User: The target is LivF, a high-affinity branched-chain amino acid transport ATP-binding protein from Clostridia.

Target sequence: MLKIDNLTFSYGKIQALKGVSFEVKQGEILSIVGANGAGKSTLLKCIAGLLKPQGGQISYNSEPLPRSASAVVAKGIALVPEGRWIFPNLTVEENLLMGGYLVKNRKEGLEKAYSMFGRLKERHTQRAGTMSGGEQQMLAIARGLMSNPKVLVLDEPSLGLAPLIVNEVIEYIDEINKQGVTILLVEQNARKALKIAHHACVMEQGKIVRYGTGDEIARDESVVAAYLGRKK

Starting minibinder: MIFFLYMILGVLRPFSKRPLTPEEDRLVDKIDDQIEELLKGTPLEKEVAQFKADFREARKKGDSARMEEVLAKMEESFSKYGLSQ

Modelled complex:
Amino acid sequence: MLKIDNLTFSYGKIQALKGVSFEVKQGEILSIVGANGAGKSTLLKCIAGLLKPQGGQISYNSEPLPRSASAVVAKGIALVPEGRWIFPNLTVEENLLMGGYLVKNRKEGLEKAYSMFGRLKERHTQRAGTMSGGEQQMLAIARGLMSNPKVLVLDEPSLGLAPLIVNEVIEYIDEINKQGVTILLVEQNARKALKIAHHACVMEQGKIVRYGTGDEIARDESVVAAYLGRKK
Amino acid sequence: MIFFLYMILGVLRPFSKRPLTPEEDRLVDKIDDQIEELLKGTPLEKEVAQFKADFREARKKGDSARMEEVLAKMEESFSKYGLSQ
């Protein structure tokens, strides 16, 4: 369980987080949706231990979350950053092994990753930089899973991907969650994220302005108008 | 970029705790080269080249305390760079 309570943060005069509160329950997918500039990246940096909140608290299993990136990872929180950051000069397999740096038996994690991501198995000796953007995104997610995380935090994993590939990524996230991994999914592209979310927060200008189930948020008229596009 | 740089530091930190196998040493060399390539042309370029050299020297000596010191300096430099992004 991850709980954020009245979290604040400013970059000088610009207040990026204005008192953000929400909870990610064990075994759920919580989606945070919002436009670019809503504070999503700053929130994730605070959770990851890269930024020190100026107010509020972050709790993990009812204890304060450590304030360093390495300690956060040691608690079982893996972050998959925006931008499909992989080691382009390493092979697929080498990239995966780097994700398991805290795990004693990386062979077992590797076999599990290949079972879930068959495309990565097929290309395991290929240099990661020669793969498609969609394949690189799947590699980044699979690398995050190599640490056997309790919580997987995904920062805009569908950004810049073709719609068909977005569907594949969303399906993998749903499957990862069904295997017991708690997921915090941050997306600008709200429609696909809301379909798999158990609960969702809408974030605007440093605040949570809506909370509900994925279905409730997907049907909220203000959310539809602002973030999902009008259907007819 | 900053999350990826911090992930790299997390990957490298366990290697500072014990002597490396030849395979691990080769992987660390590849990672160091990638950090240098990622930061080429940035204000950090010279610092990263120095961090890479210092880290390699400490690895050859098995000097875990020095390896941890170098990683801490890299983290500080990445933090300053990340705040400017």
């Amino acid at each position: 369980m991850l709980k954020i309570d009245n979290l604040t943060f400013s970059y000088g005069k610009i207040q990026a987080l204005k008192g953000v509160s929400f909870e990610v329950k064990q075994g759920e997918i919580l989606s945070i949706v919002g436009a670019n500039g809503a504070g999503k990246s700053t929130l994730l940096k605070c959770i990851a231990g890269l930024l020190k909140p100026q107010g509020g608290q972050i709790s993990y299993n009812s204890e304060p979350l450590p304030r360093s990136a390495s300690a956060v990872v040691a608690k079982g929180i893996a972050l998959v950053p925006e931008g499909r950051w992989i080691f382009p000069n390493l092979t697929v397999e080498e990239n995966l092994l780097m994700g398991g740096y805290l795990v004693k038996n990386r062979k077992e994690g590797l076999e599990k990753a290949y079972s879930m991501f068959g495309r990565l198995k097929e290309r395991h000796t290929q240099r990661a930089g020669t793969m498609s953007g969609g394949e690189q995104q799947m590699l980044a997610i699979a690398r995050g899973l190599m640490s056997n995380p309790k919580v997987l935090v995904l920062d805009e994993p569908s950004l810049g991907l073709a719609p068909l590939i977005v569907n594949e990524v969303i399906e993998y996230i749903d499957e990862i969650n069904k295997q017991g991994v708690t997921i915090l999914l941050v997306e600008q592209n709200a429609r696909k994220a809301l379909k798999i979310a158990h609960h969702a927060c809408v974030m605007e200008q440093g605040k949570i302005v809506r909370y509900g189930t994925g279905d409730e948020i997907a049907r909220d008229e203000s959310v539809v108008a602002a973030y999902l596009g009008r259907k007819k | 970029m900053i999350f990826f740089l911090y992930m790299i530091l997390g990957v490298l930190r366990p290697f500072s705790k014990r002597p490396l196998t030849p395979e691990e040493d080769r992987l660390v060399d590849k990672i160091d080269d990638q950090i240098e390539e990622l930061l080429k042309g940035t204000p950090l370029e010279k610092e990263v080249a120095q961090f890479k050299a210092d880290f390699r020297e400490a690895r050859k000596k098995g000097d875990s305390a020095r390896m941890e010191e170098v990683l801490a300096k890299m983290e500080e430099s990445f933090s300053k760079y990340g705040l400017s992004q």

All structures and binding effects here are computed, not measured.

In the first trial, what does changing binder proline 14 to lysine do?

Model: It scores above the start and becomes the working design. Pro14 rests against target Tyr101, whereas lysine hydrogen-bonds to that residue's backbone. This may outweigh the loss of binder Gln34's hydrogen bond to target Ile86.

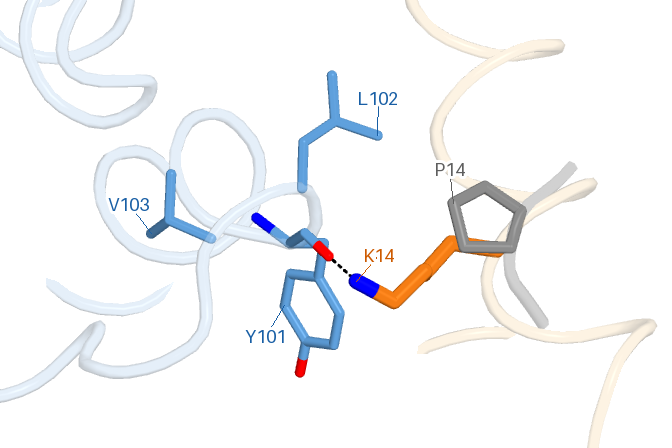
Proline 14 to lysine, with the old side chain gray, the new one orange, and target Tyr101, Leu102 and Val103 blue. Each close-up shows one of several predicted models, with close polar atoms joined by dashes; the discussion ignores those that don't recur across predictions.

User: What about phenylalanine 3 to tyrosine?

Model: Predicted binding is about the same, so Phe3 stays. Both rings touch target Leu50, Leu79 and Pro81. Tyrosine hydrogen-bonds to the Leu79 backbone but loses Leu44 and Lys45, apparently an even trade.

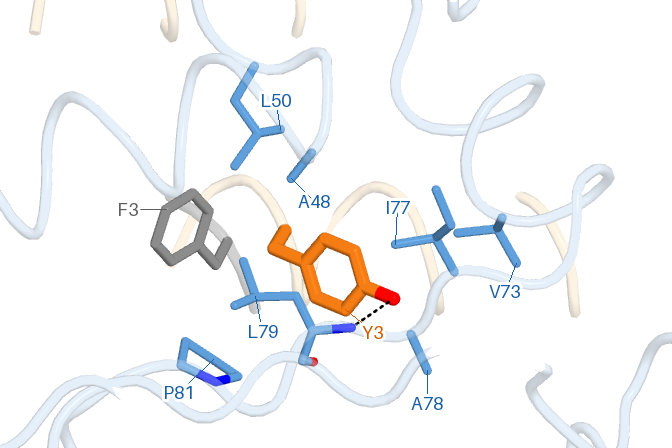
Phenylalanine 3 to tyrosine, near target Leu50, Leu79 and Pro81.

User: And isoleucine 31 to glutamine?

Model: It scores far below the working design. Ile31 lies against target Phe87 and Met98, a greasy surface that probably suits a polar amide poorly. The variant cannot be placed reliably, so its contacts are unknown.

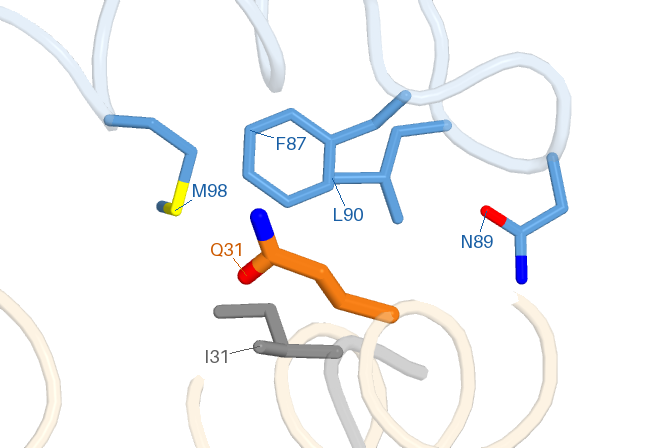
Isoleucine 31 to glutamine, overlaid on the earlier pose by target Phe87 and Met98.

User: How does leucine 27 to proline fare?

Model: The variant is predicted to bind more weakly. Leucine meets target Leu90, Met98 and Tyr101, while proline only grazes Leu90 and Glu94. Lacking a backbone amide hydrogen, proline may also disturb the binder's second helix.

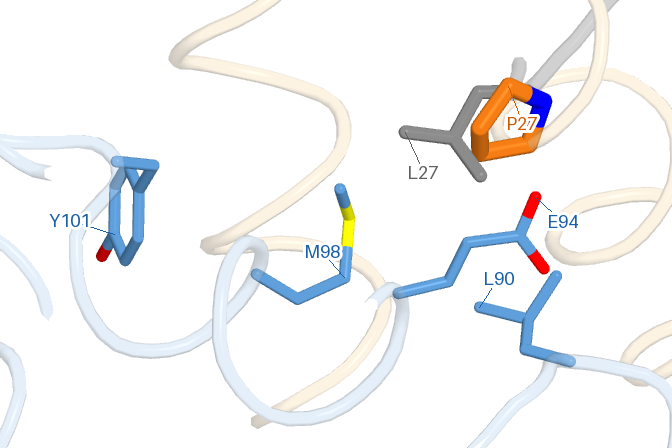
Leucine 27 to proline, near target Leu90, Glu94, Met98 and Tyr101.

User: Phenylalanine 3 to aspartate?

Model: This replacement scores below the working design. Aspartate still touches target Leu50, Leu79 and Pro81, but loses Leu44 and Lys45, and nearby target Asp155 probably repels it.

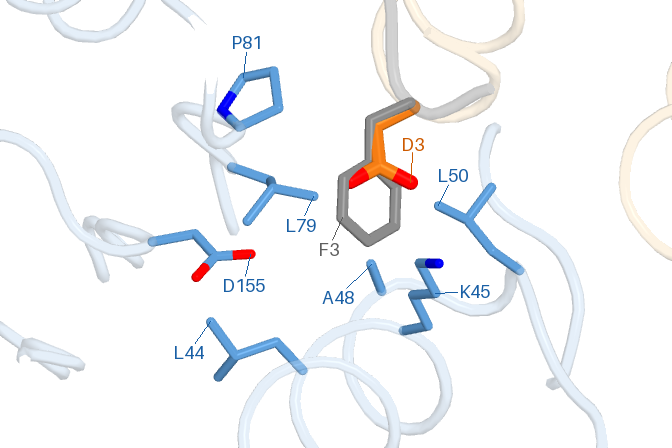
Phenylalanine 3 to aspartate, with target Leu50, Leu79, Pro81 and Asp155.

User: What happens with leucine 38 to isoleucine?

Model: The two score about level, and Leu38 stays. Either isomer offers target Trp85 a similar hydrophobic contact.

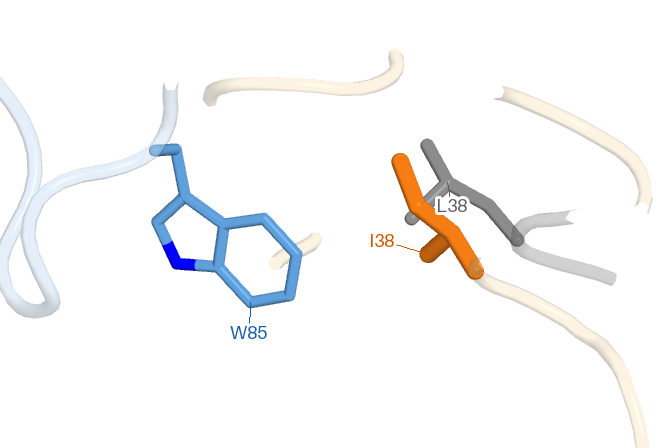
Leucine 38 to isoleucine, beside target Trp85.

User: And leucine 27 to lysine?

Model: Weaker binding is predicted. Leucine's contacts with target Leu90, Met98 and Tyr101 disappear, and lysine finds no lasting partner. As with proline, lost hydrophobic packing is a likely cause.

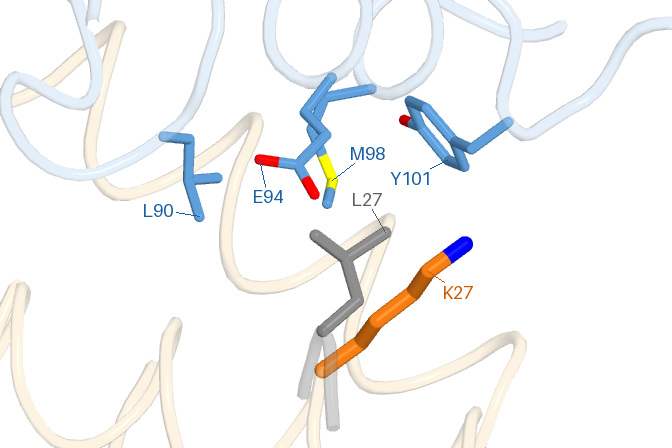
Leucine 27 to lysine, near target Leu90, Met98 and Tyr101.

User: What about combining phenylalanine 3 to tyrosine, lysine 30 to arginine, glutamine 34 to arginine and glycine 82 to aspartate?

Model: The combination is predicted to bind more tightly, and all four enter the working design. Tyr3 keeps most of phenylalanine's packing and hydrogen-bonds to the target backbone at Ser41 and Lys45. Arg30 retains lysine's contact with target Leu90 and salt bridge to Glu94, adding a hydrogen bond to the Asn89 backbone, though it nears the target's like-charged Arg127.

Arg34, like glutamine, lies against target Phe87 and Pro88, and it restores the bond to the Ile86 backbone. Asp82 forms a salt bridge with target Lys45, where glycine had no stable contact. The added polar links plausibly help, but no single replacement can take the credit.

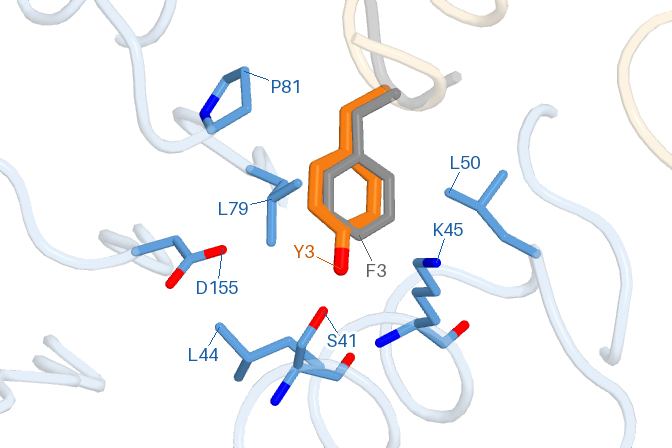
Phenylalanine 3 to tyrosine, with target Ser41, Lys45, Leu50 and Leu79.

User: Next, tyrosine 3 to methionine, arginine 13 to tyrosine, leucine 27 to isoleucine and arginine 30 to lysine?

Model: Together they score far below the working design. Met3 keeps the packing but loses tyrosine's hydrogen bonds. Ile27 retains only target Met98, and Lys30 only target Leu90. Tyr13 gains a contact with target Ser70, which seems too little to offset these combined losses.

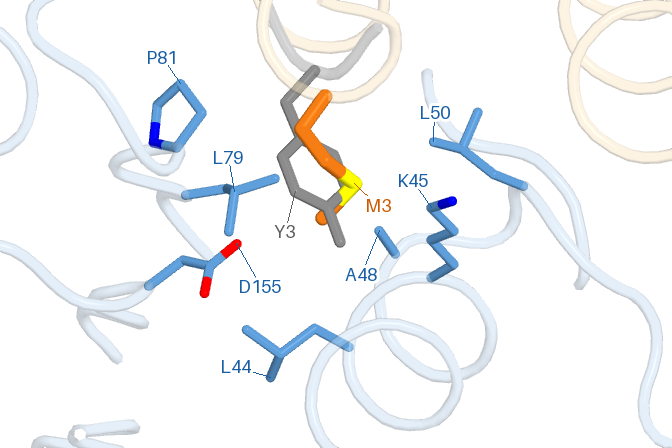
Tyrosine 3 to methionine, near target Lys45, Leu50, Leu79 and Pro81.

User: What does arginine 34 to alanine do?

Model: Predicted binding is much weaker. Alanine still touches target Phe87 but loses Pro88 and the hydrogen bond to Ile86. The binder also shifts, separating its Met7 from target Phe87 and its Leu27 from target Leu90 and Met98. This suggests the long side chain steadies the wider interface.

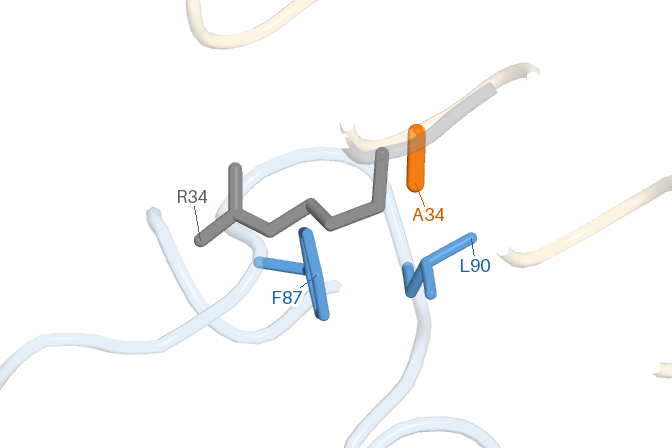
Arginine 34 to alanine, with the old binder overlaid on the new pose near target Phe87 and Leu90.

User: Tyrosine 3 to aspartate?

Model: It scores far below the working design. Aspartate gains a salt bridge to target Lys45, but gives up the backbone hydrogen bonds and the Leu79 contact, and again sits near target Asp155. One favorable charge pair apparently cannot compensate.

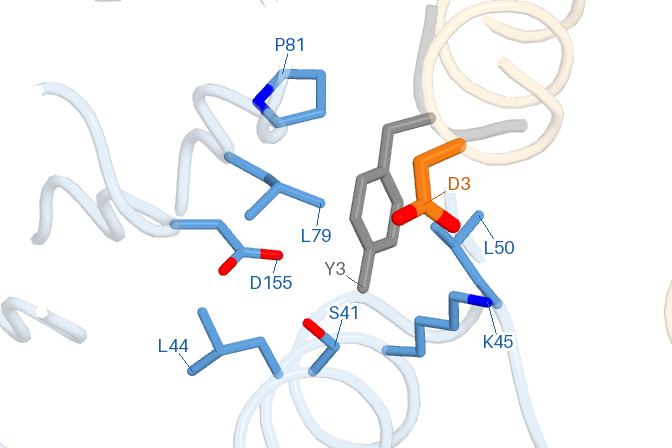
Tyrosine 3 to aspartate, with target Lys45, Leu79 and Asp155.

User: And tyrosine 3 to tryptophan?

Model: This variant is predicted to bind more weakly. Tryptophan keeps tyrosine's packing partners and adds target Leu44, but loses the hydrogen bonds to Ser41 and Lys45. Binder Arg30 also loses its bond to target Asn89. Extra bulk seems a poor substitute for those links.

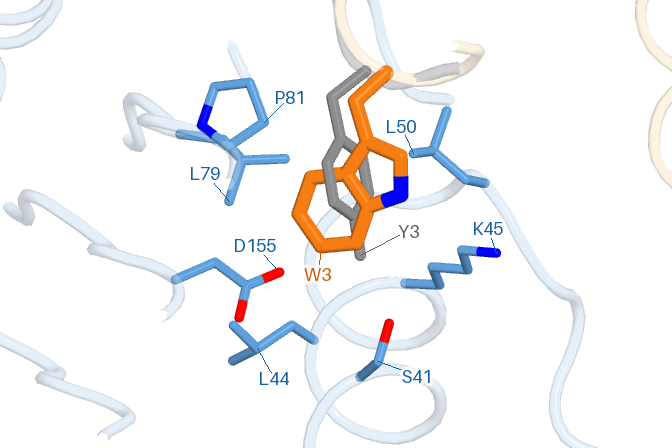
Tyrosine 3 to tryptophan, near target Ser41, Leu44 and Lys45.

User: How about methionine 7 to arginine, isoleucine 8 to aspartate, lysine 14 to arginine and leucine 38 to isoleucine?

Model: The set scores far below the working design, with no dependable binding geometry. Previously Met7 and Ile8 met target Phe87, Lys14 met target Leu102, and Leu38 met target Trp85. Placing charges against the Phe87 ring is a plausible problem, though the trial does not isolate it.

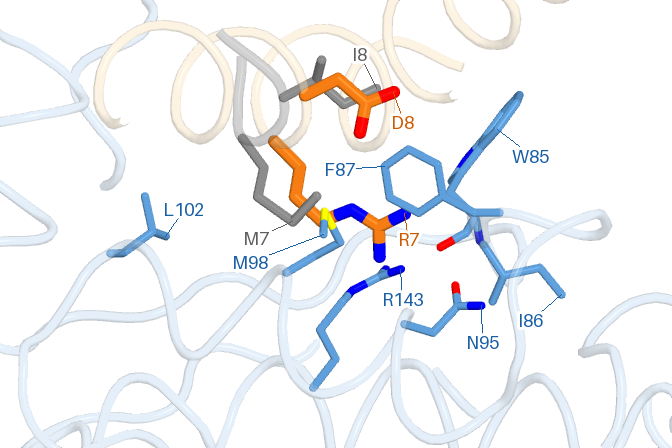
Methionine 7 to arginine and isoleucine 8 to aspartate, overlaid on the earlier pose near target Phe87 and Arg143.

User: What of valine 11 to phenylalanine, phenylalanine 15 to valine, arginine 30 to histidine and leucine 38 to phenylalanine?

Model: Far weaker binding is predicted, and the new contacts are uncertain. In the working design, Val11 fits against target Met98, Tyr101 and Leu102, and binder Phe15 also touches Tyr101. Rings at binder positions 11 and 38 might crowd the interface, and histidine might forfeit Arg30's salt bridge, but these effects cannot be separated.

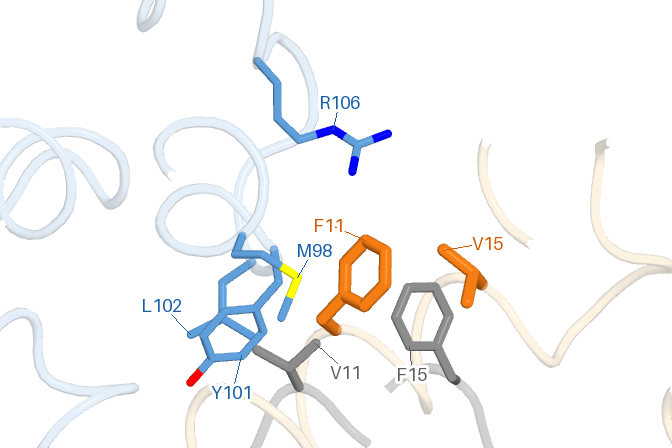
Valine 11 to phenylalanine and phenylalanine 15 to valine, near target Met98, Tyr101 and Leu102.

User: Glycine 10 to methionine?

Model: It scores above the working design and is carried forward. Glycine only brushes target Leu102, whereas methionine reaches Ala69, Ser70 and Val73. Its flexible, nonpolar side chain probably fills unused space, and may also stabilize the binder's first helix.

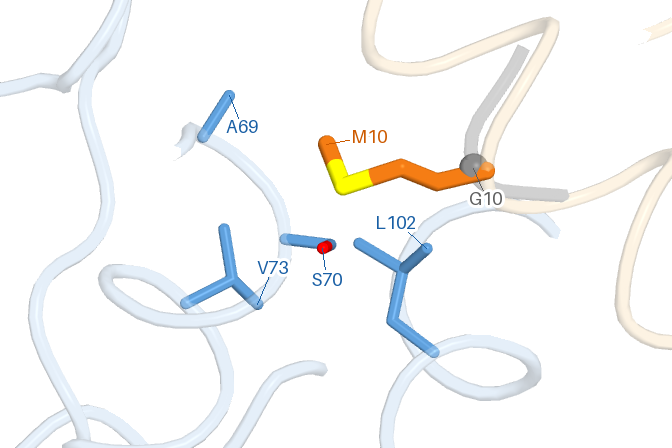
Glycine 10 to methionine, with target Ala69, Ser70 and Val73.

User: And methionine 1 to glutamine?

Model: The replacement scores below the working design. Both side chains touch target Trp85, so the contacts do not explain the difference.

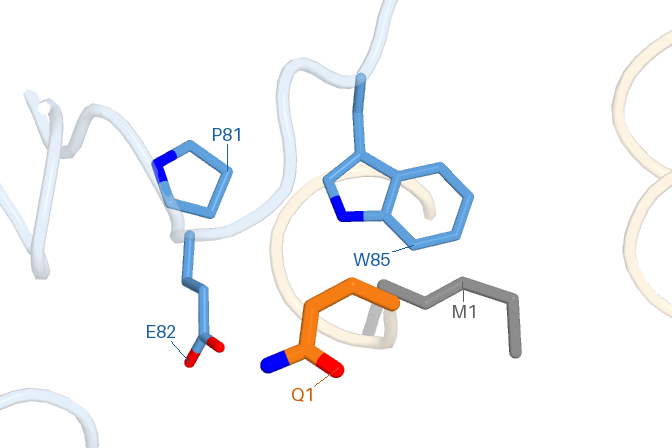
Methionine 1 to glutamine, beside target Trp85.

User: What about methionine 1 to tryptophan, phenylalanine 4 to threonine, leucine 27 to threonine and leucine 83 to tryptophan?

Model: This set is predicted to bind far more weakly, and its placement is unresolved. Beforehand, Met1 touches target Trp85 and Leu83 skims target Leu51. Phe4 spans target Trp85, Ile86, Phe87 and Arg143, while Leu27 covers target Leu90, Met98 and Tyr101. Small, polar threonines probably sacrifice much of that packing, although the tryptophans may contribute too.

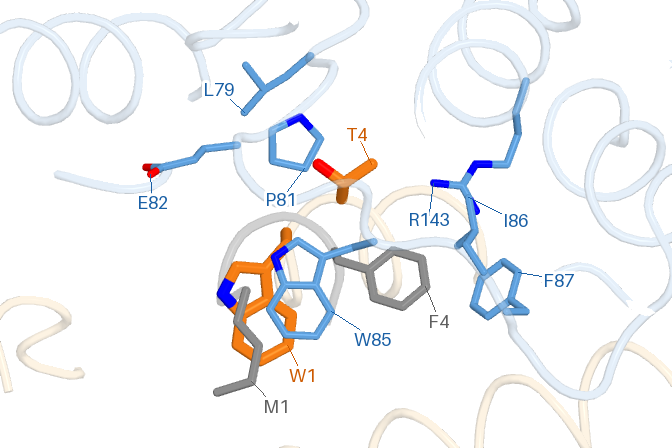
Phenylalanine 4 to threonine and methionine 1 to tryptophan, near target Trp85, Phe87 and Arg143.

User: Which design comes out best overall?

Model: The best carries phenylalanine 3 to tyrosine, glycine 10 to methionine, proline 14 to lysine, lysine 30 to arginine, glutamine 34 to arginine and glycine 82 to aspartate. It scores far above the start, with a confidently predicted interface.

Its sequence: MIYFLYMILMVLRKFSKRPLTPEEDRLVDRIDDRIEELLKGTPLEKEVAQFKADFREARKKGDSARMEEVLAKMEESFSKYDLSQ

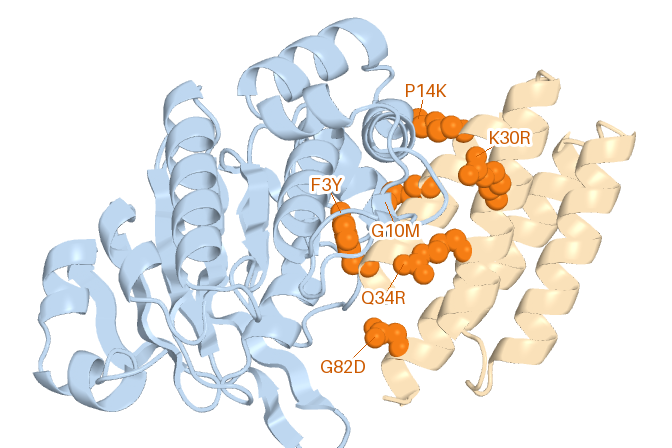
The final complex, with the target pale blue, the binder pale orange and side chains that differ from the start as orange spheres.

User: What does this target want from a binder?

Model: The predictions favor a hydrophobic center. Binder Phe4, Met7, Ile8 and Ile31 surround target Phe87, while binder Val11 and Leu27 cover target Met98 and Tyr101. Target Trp85 takes methionine at binder position 1 and leucine or isoleucine at 38, and binder Met10 extends the packing to target Val73. Binder position 3 suits phenylalanine or tyrosine.

Around that center, they favor polar side chains: Arg34 reaching the target's Ile86 backbone and, with support only from combined replacements, Arg30 pairing with target Glu94 and Asp82 with target Lys45. Lysine is preferred to proline at binder position 14, although the hydrogen bonds from Lys14 and Tyr3 are absent in the final model.

On the binder, the predictions argue against aspartate or tryptophan at 3, proline or lysine at 27, glutamine at 1 or 31, and shortening Arg34 to alanine.